Q: The target is a DUF7344 domain-containing protein from Halobacteria: MTASQLPKRDRRYDLLAAPRRRHLLSLLCEHDRLNLEVLTVELTAREIGVVDGSVPADARRRVRIALVHNHLPRLADHDLVAYDLQTGTIVPAEGFDALEPTVERLCDRSSTASEPAASD

The starting binder is this nanobody: QVKLEESGGGSVQTGGSLRLTCAASGRTLSIAAMGWFRQAPGKEREFVSGINYSGSYIGYADSVKGRFTISRDNAKNTVDLQMNSLKPEDTAIYYCAAQSEPGDDFSESKFEYWGQGTQVTVSS

A: Every structure and binding outcome here is a prediction from modeled complexes, not a measurement.

Q: With residues numbered sequentially along each chain, what do Y53M and S56H do together in the binder's CDR2?

A: They are expected to hurt, so the starting design remains the parent sequence. Binder Y53 rests against target V38, V41 and E42 and hydrogen-bonds to E42, while binder S56 only grazes target R60. The mutant cannot be placed reliably on the target. Losing the aromatic ring is a plausible cause, but the two edits are not separated.

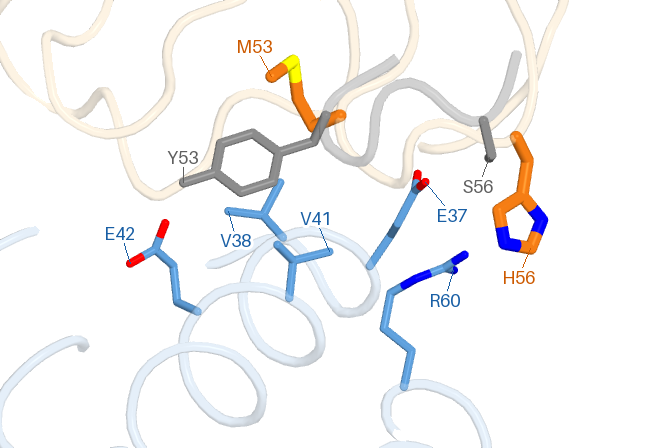
Y53M and S56H overlaid on the parent pose near target E37, V38, V41, E42 and R60, with old side chains gray, new ones orange and target residues blue. These views use one predicted model apiece and draw its polar contacts as dashes; the text counts only contacts that most of the models share.

Q: What about Y53W alone?

A: It scores below the parent sequence and is dropped. Tyrosine lies against the target helix bearing V38, V41 and E42, whereas tryptophan yields no dependable pose. Aromatic character alone seems insufficient, perhaps because the larger double ring fits this surface poorly.

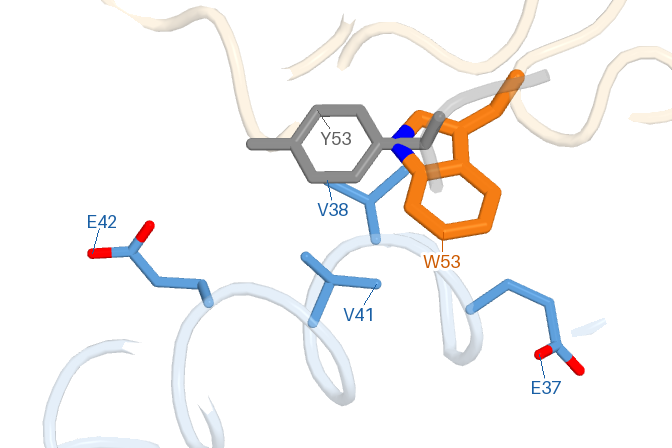
Y53W beside target E37, V38, V41 and E42.

Q: How does R27L in CDR1 fare?

A: Predicted affinity is essentially unchanged, and the parent sequence keeps arginine. That arginine lies against target H31 and D32 and forms a salt bridge with D32. Leucine retains only the H31 contact. The salt bridge therefore looks dispensable in this background, as charge pairs exposed to water often are.

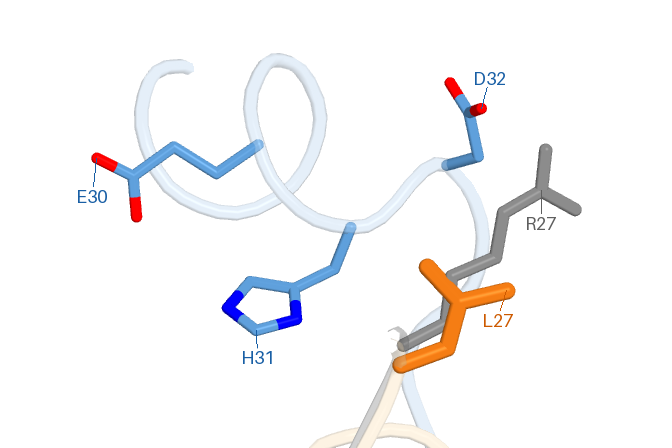
R27L with target E30, H31 and D32.

Q: And I31L, in the same loop?

A: This mutant ranks higher and becomes the parent sequence. Both isoleucine and leucine just brush target V38, so the contacts do not explain the gain. Leucine branches farther from the backbone, which might let CDR1 settle more comfortably.

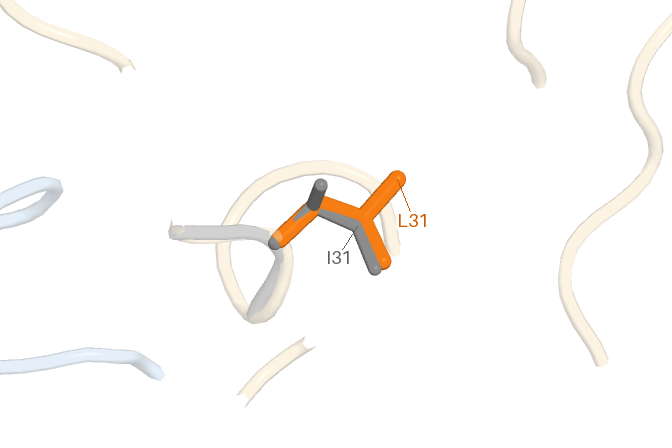
I31L, with no target residue near enough to draw.

Q: What happens when R27Q is combined with Y53L?

A: Predicted affinity decreases sharply, and neither edit is kept. In the current parent sequence, binder R27 touches target H31 and sits near the like charge of target R33, while binder Y53 still contacts target V38, V41 and E42. The mutant has no trustworthy pose. Since the arginine was replaceable by leucine earlier, suspicion falls on losing the tyrosine, though glutamine could contribute.

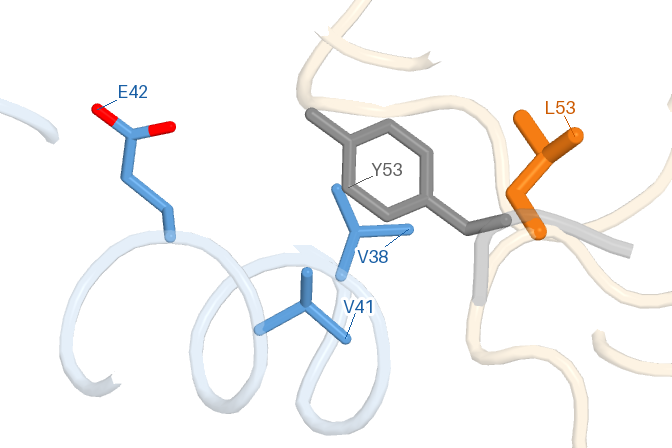
Y53L beside target V38, V41 and E42.

Q: What does L29F do in CDR1?

A: The mutant is predicted to bind more weakly, so leucine stays. Binder L29 nestles among target L27, H31, L34, V38 and E42, and its backbone hydrogen-bonds to that of target N35. With phenylalanine, the binder's placement becomes uncertain. A rigid ring may be too bulky for a site that accommodates leucine, even though both are hydrophobic.

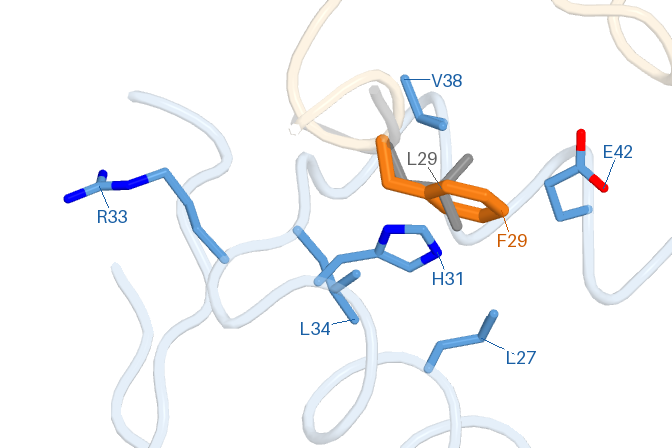
L29F among target L27, H31, R33, L34, V38 and E42.

Q: How does Y53R compare with the parent sequence?

A: It scores far below it and is discarded. Tyrosine's packing and its hydrogen bond to target E42 give way to a complex with no reliable arrangement. Arginine could in principle pair with E42, but a flexible, charged side chain is probably a poor cover for target V38 and V41.

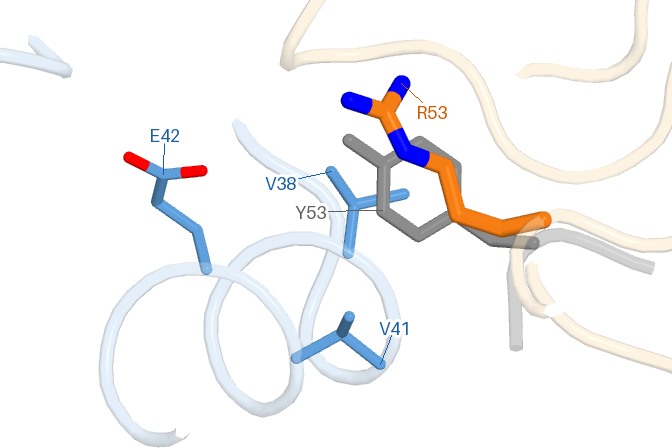
Y53R with target V38, V41 and E42.

Q: Moving to CDR3, what about P102L?

A: It ranks about level with the parent sequence and is not adopted. Proline rests on target T87. Leucine touches target T87 and G88 and adds a backbone-to-backbone hydrogen bond with T87. Unlike proline, it has a backbone NH to donate, yet the added contacts bring no clear predicted benefit.

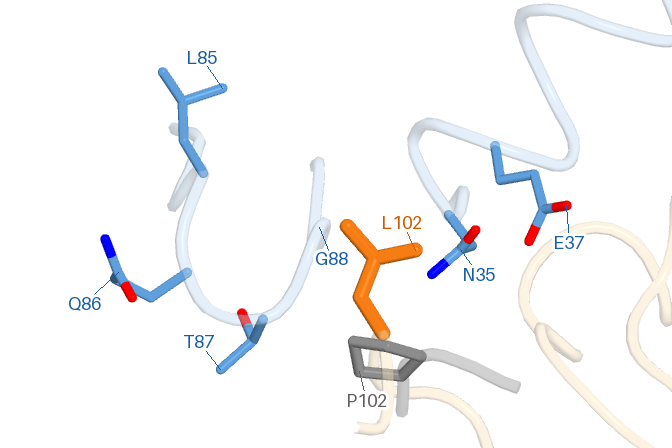
P102L near target N35, E37, L85, Q86, T87 and G88.

Q: And N52D in CDR2 together with P102S?

A: Predicted affinity increases, and both edits join I31L in the parent sequence. Where proline simply leaned on target T87, serine makes a backbone hydrogen bond with it and also hydrogen-bonds to target N35. Binder N52, which bonded to target E37 in the starting design, has no stable contact by this stage, nor does the aspartate replacing it. Elsewhere, binder S56 gains a hydrogen bond to target R60. Leucine at 102 made the backbone bond without benefit, so serine's bond to N35 is an appealing explanation, but N52D may contribute too.

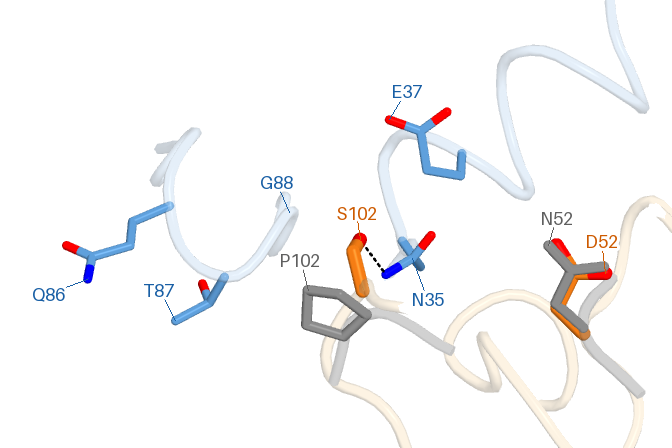
P102S and N52D, with target N35, E37, Q86, T87 and G88.

Q: What does Y53R do in this new background?

A: It is again expected to hurt badly, and tyrosine stays. Binder Y53 has the same contacts with target V38, V41 and E42 as before, and arginine again leaves the pose unresolved. The neighboring aspartate and the CDR3 serine evidently do not compensate.

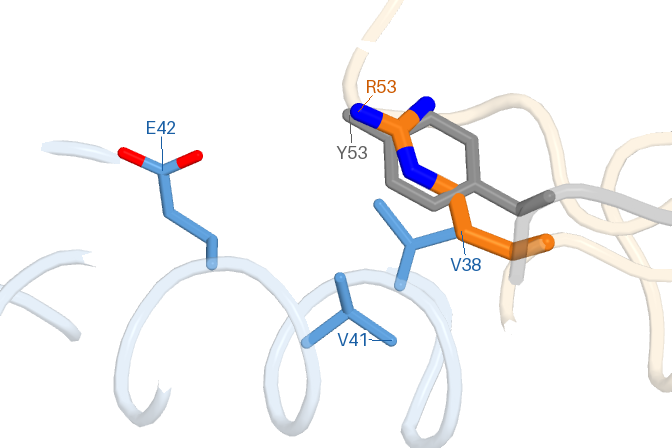
Y53R shown against target V38, V41 and E42.

Q: How about K110E in CDR3?

A: The mutant ranks far lower and is set aside. Binder K110 has no persistent contact with the target, yet with glutamate there is no convincing pose. Direct contacts cannot account for this. Reversing the charge might disturb the shape of CDR3, which already carries several acidic residues.

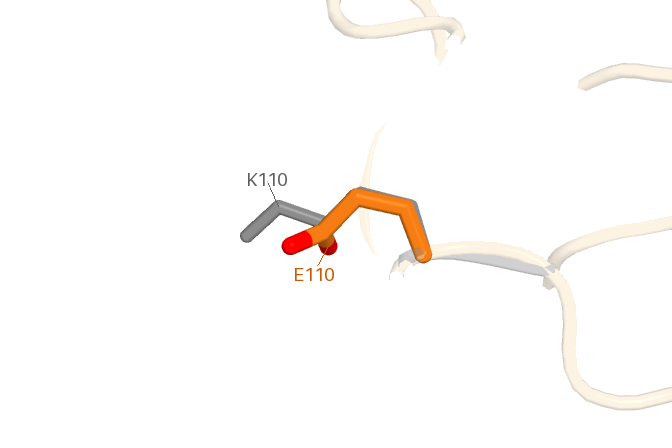
K110E overlaid on the parent pose, with no target residue close enough to show.

Q: What comes of pairing E101I with S102F?

A: Much weaker binding is predicted, so the parent sequence stands. Binder E101 lies against target T87, and binder S102 hydrogen-bonds to target N35 and T87. The mutant cannot be positioned with confidence. Phenylalanine removes serine's hydroxyl and adds considerable bulk beside polar loop residues, which may be the trouble, although isoleucine's share is unknown.

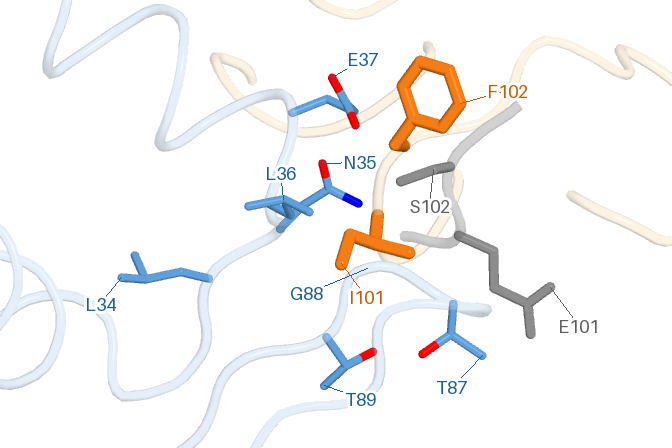
E101I and S102F overlaid on the parent pose near target L34, N35, L36, E37, T87, G88 and T89.

Q: And E101D on its own?

A: It scores about the same as the parent sequence, which keeps glutamate. The shorter aspartate preserves the charge but only skims target T87 and R33. Meanwhile, binder R27 gains contact with target D32 and is no longer close to the positive charge of R33. Either these changes offset each other or the packing against T87 matters little.

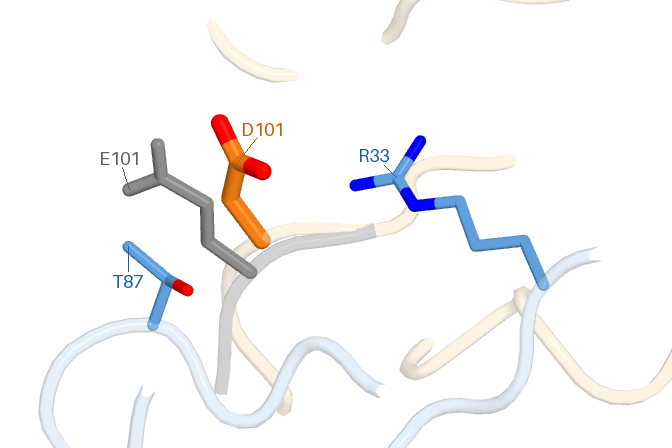
E101D with target R33 and T87.

Q: What is the effect of G55E in CDR2?

A: Predicted affinity increases greatly, and the edit enters the parent sequence. Neither glycine nor glutamate holds a steady contact with the target, and the differences appear elsewhere. Binder R27 gains a hydrogen bond to the backbone of target E30 and is no longer near target R33, while binder A32 comes against target N35. Binder Y53 picks up target E37 and gives up both its packing and its hydrogen bond with target E42. Replacing a flexible glycine may reshape CDR2 and adjust how the binder sits, though the added charge could also matter.

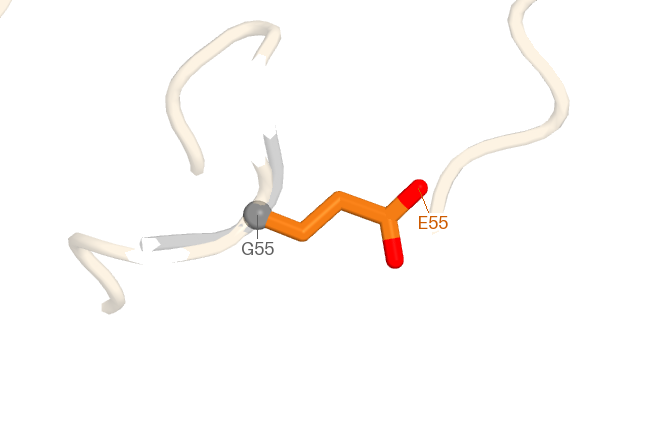
G55E with the old binder overlaid on the new pose and no target residue within drawing range.

Q: What about S54G next door?

A: Predicted affinity holds about steady, and serine is retained. Binder S54 contacted target E37 and R60 in the starting design, but it has no lasting contact in the current parent sequence, and glycine makes none either. Its side chain appears to contribute little in this pose.

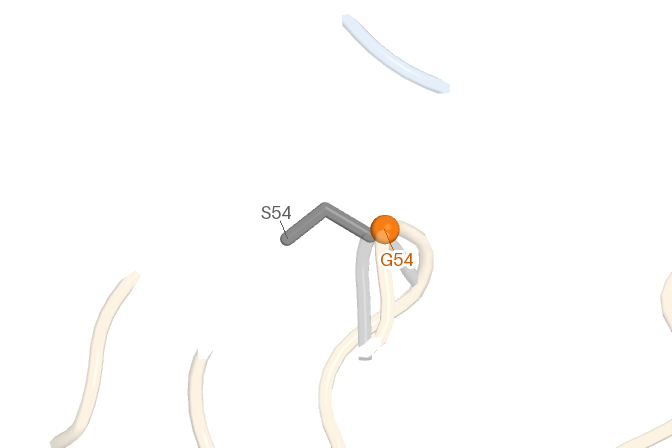
S54G, with no target residue near enough to appear.

Q: How do A32V in CDR1 and E101V in CDR3 fare together?

A: The mutant ranks lower, and neither edit is carried forward. Valine at 32 keeps alanine's contact with target N35 and reaches target E37. Valine at 101 only brushes target N35 and T87, where glutamate rested against T87. The pose shifts, breaking the hydrogen bonds from binder R27 to target E30 and from binder S102 to target N35, and binder Y53 returns from target E37 to E42. Extra bulk at 32 might push the binder out of position, but either edit could be responsible.

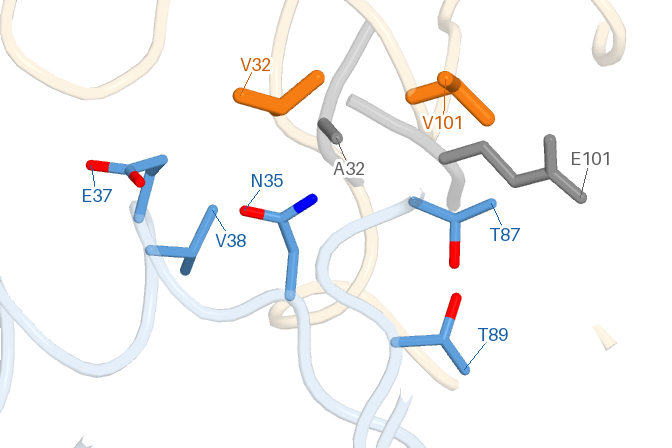
A32V and E101V near target N35, E37, V38, T87 and T89.

Q: And A32V with A33L?

A: This pair scores far below the parent sequence and is rejected. Binder A32 sits against target N35, binder A33 has no regular target contact, and the mutant gives no credible pose. Both mutants containing A32V lose ground, which suggests limited room there, although leucine at 33 could separately disrupt the binder's own packing.

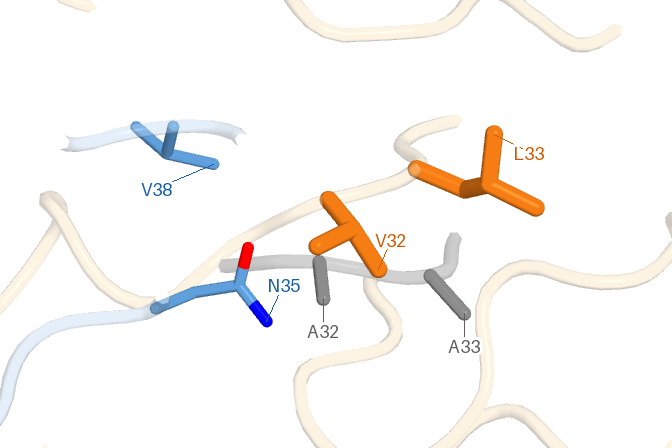
A32V and A33L with target N35 and V38.

Q: Which design ranks highest overall?

A: The one carrying I31L, N52D, G55E and P102S. It is predicted to bind much more tightly than the starting design, with moderate confidence in its modeled interface. Its sequence is: QVKLEESGGGSVQTGGSLRLTCAASGRTLSLAAMGWFRQAPGKEREFVSGIDYSESYIGYADSVKGRFTISRDNAKNTVDLQMNSLKPEDTAIYYCAAQSESGDDFSESKFEYWGQGTQVTVSS

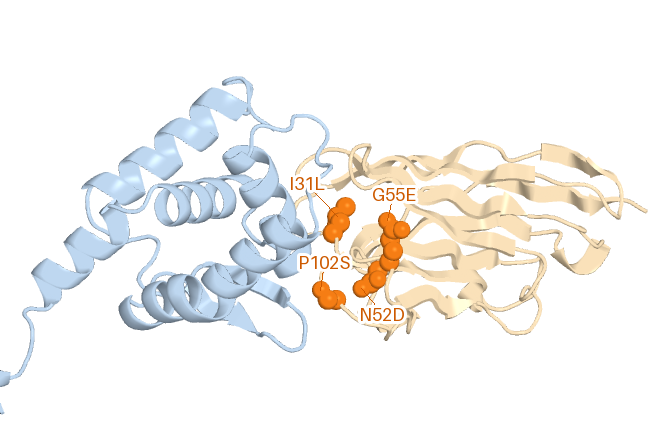
The whole final complex, with the target pale blue, the binder pale orange and side chains that differ from the start as orange spheres.

Q: What does this target want from a binder?

A: The predictions favor well-fitted hydrophobic side chains against its helices and polar contacts along its loops. Binder L29 fills the site formed by target L27, H31, L34, V38 and E42, while binder Y53 covers target E37, V38 and V41. Every mutant replacing that tyrosine ranks lower. Its shape probably matters more than its hydrogen bond to E42, which the best design lacks.

Target N35 is the center of the polar contacts, meeting binder L29, A32, S100 and S102. The favored designs keep alanine at binder position 32 and a small hydrogen-bonding serine at 102, which also bonds to target T87. Binder S30, S100 and E112 engage target R33, the last through a salt bridge, though no edit tests them. Binder R27 contacts target E30, H31 and D32, but leucine is tolerated there in the starting background, as is aspartate at 101 later on.

With little or no direct contact, leucine at 31 and glutamate at 55 are also favored, possibly through loop shape, while aspartate at 52 is supported only alongside S102. The predictions argue against phenylalanine at 29, replacing Y53, reversing the charge of K110, and placing pairs of larger hydrophobic residues at 32 and 33 or at 101 and 102.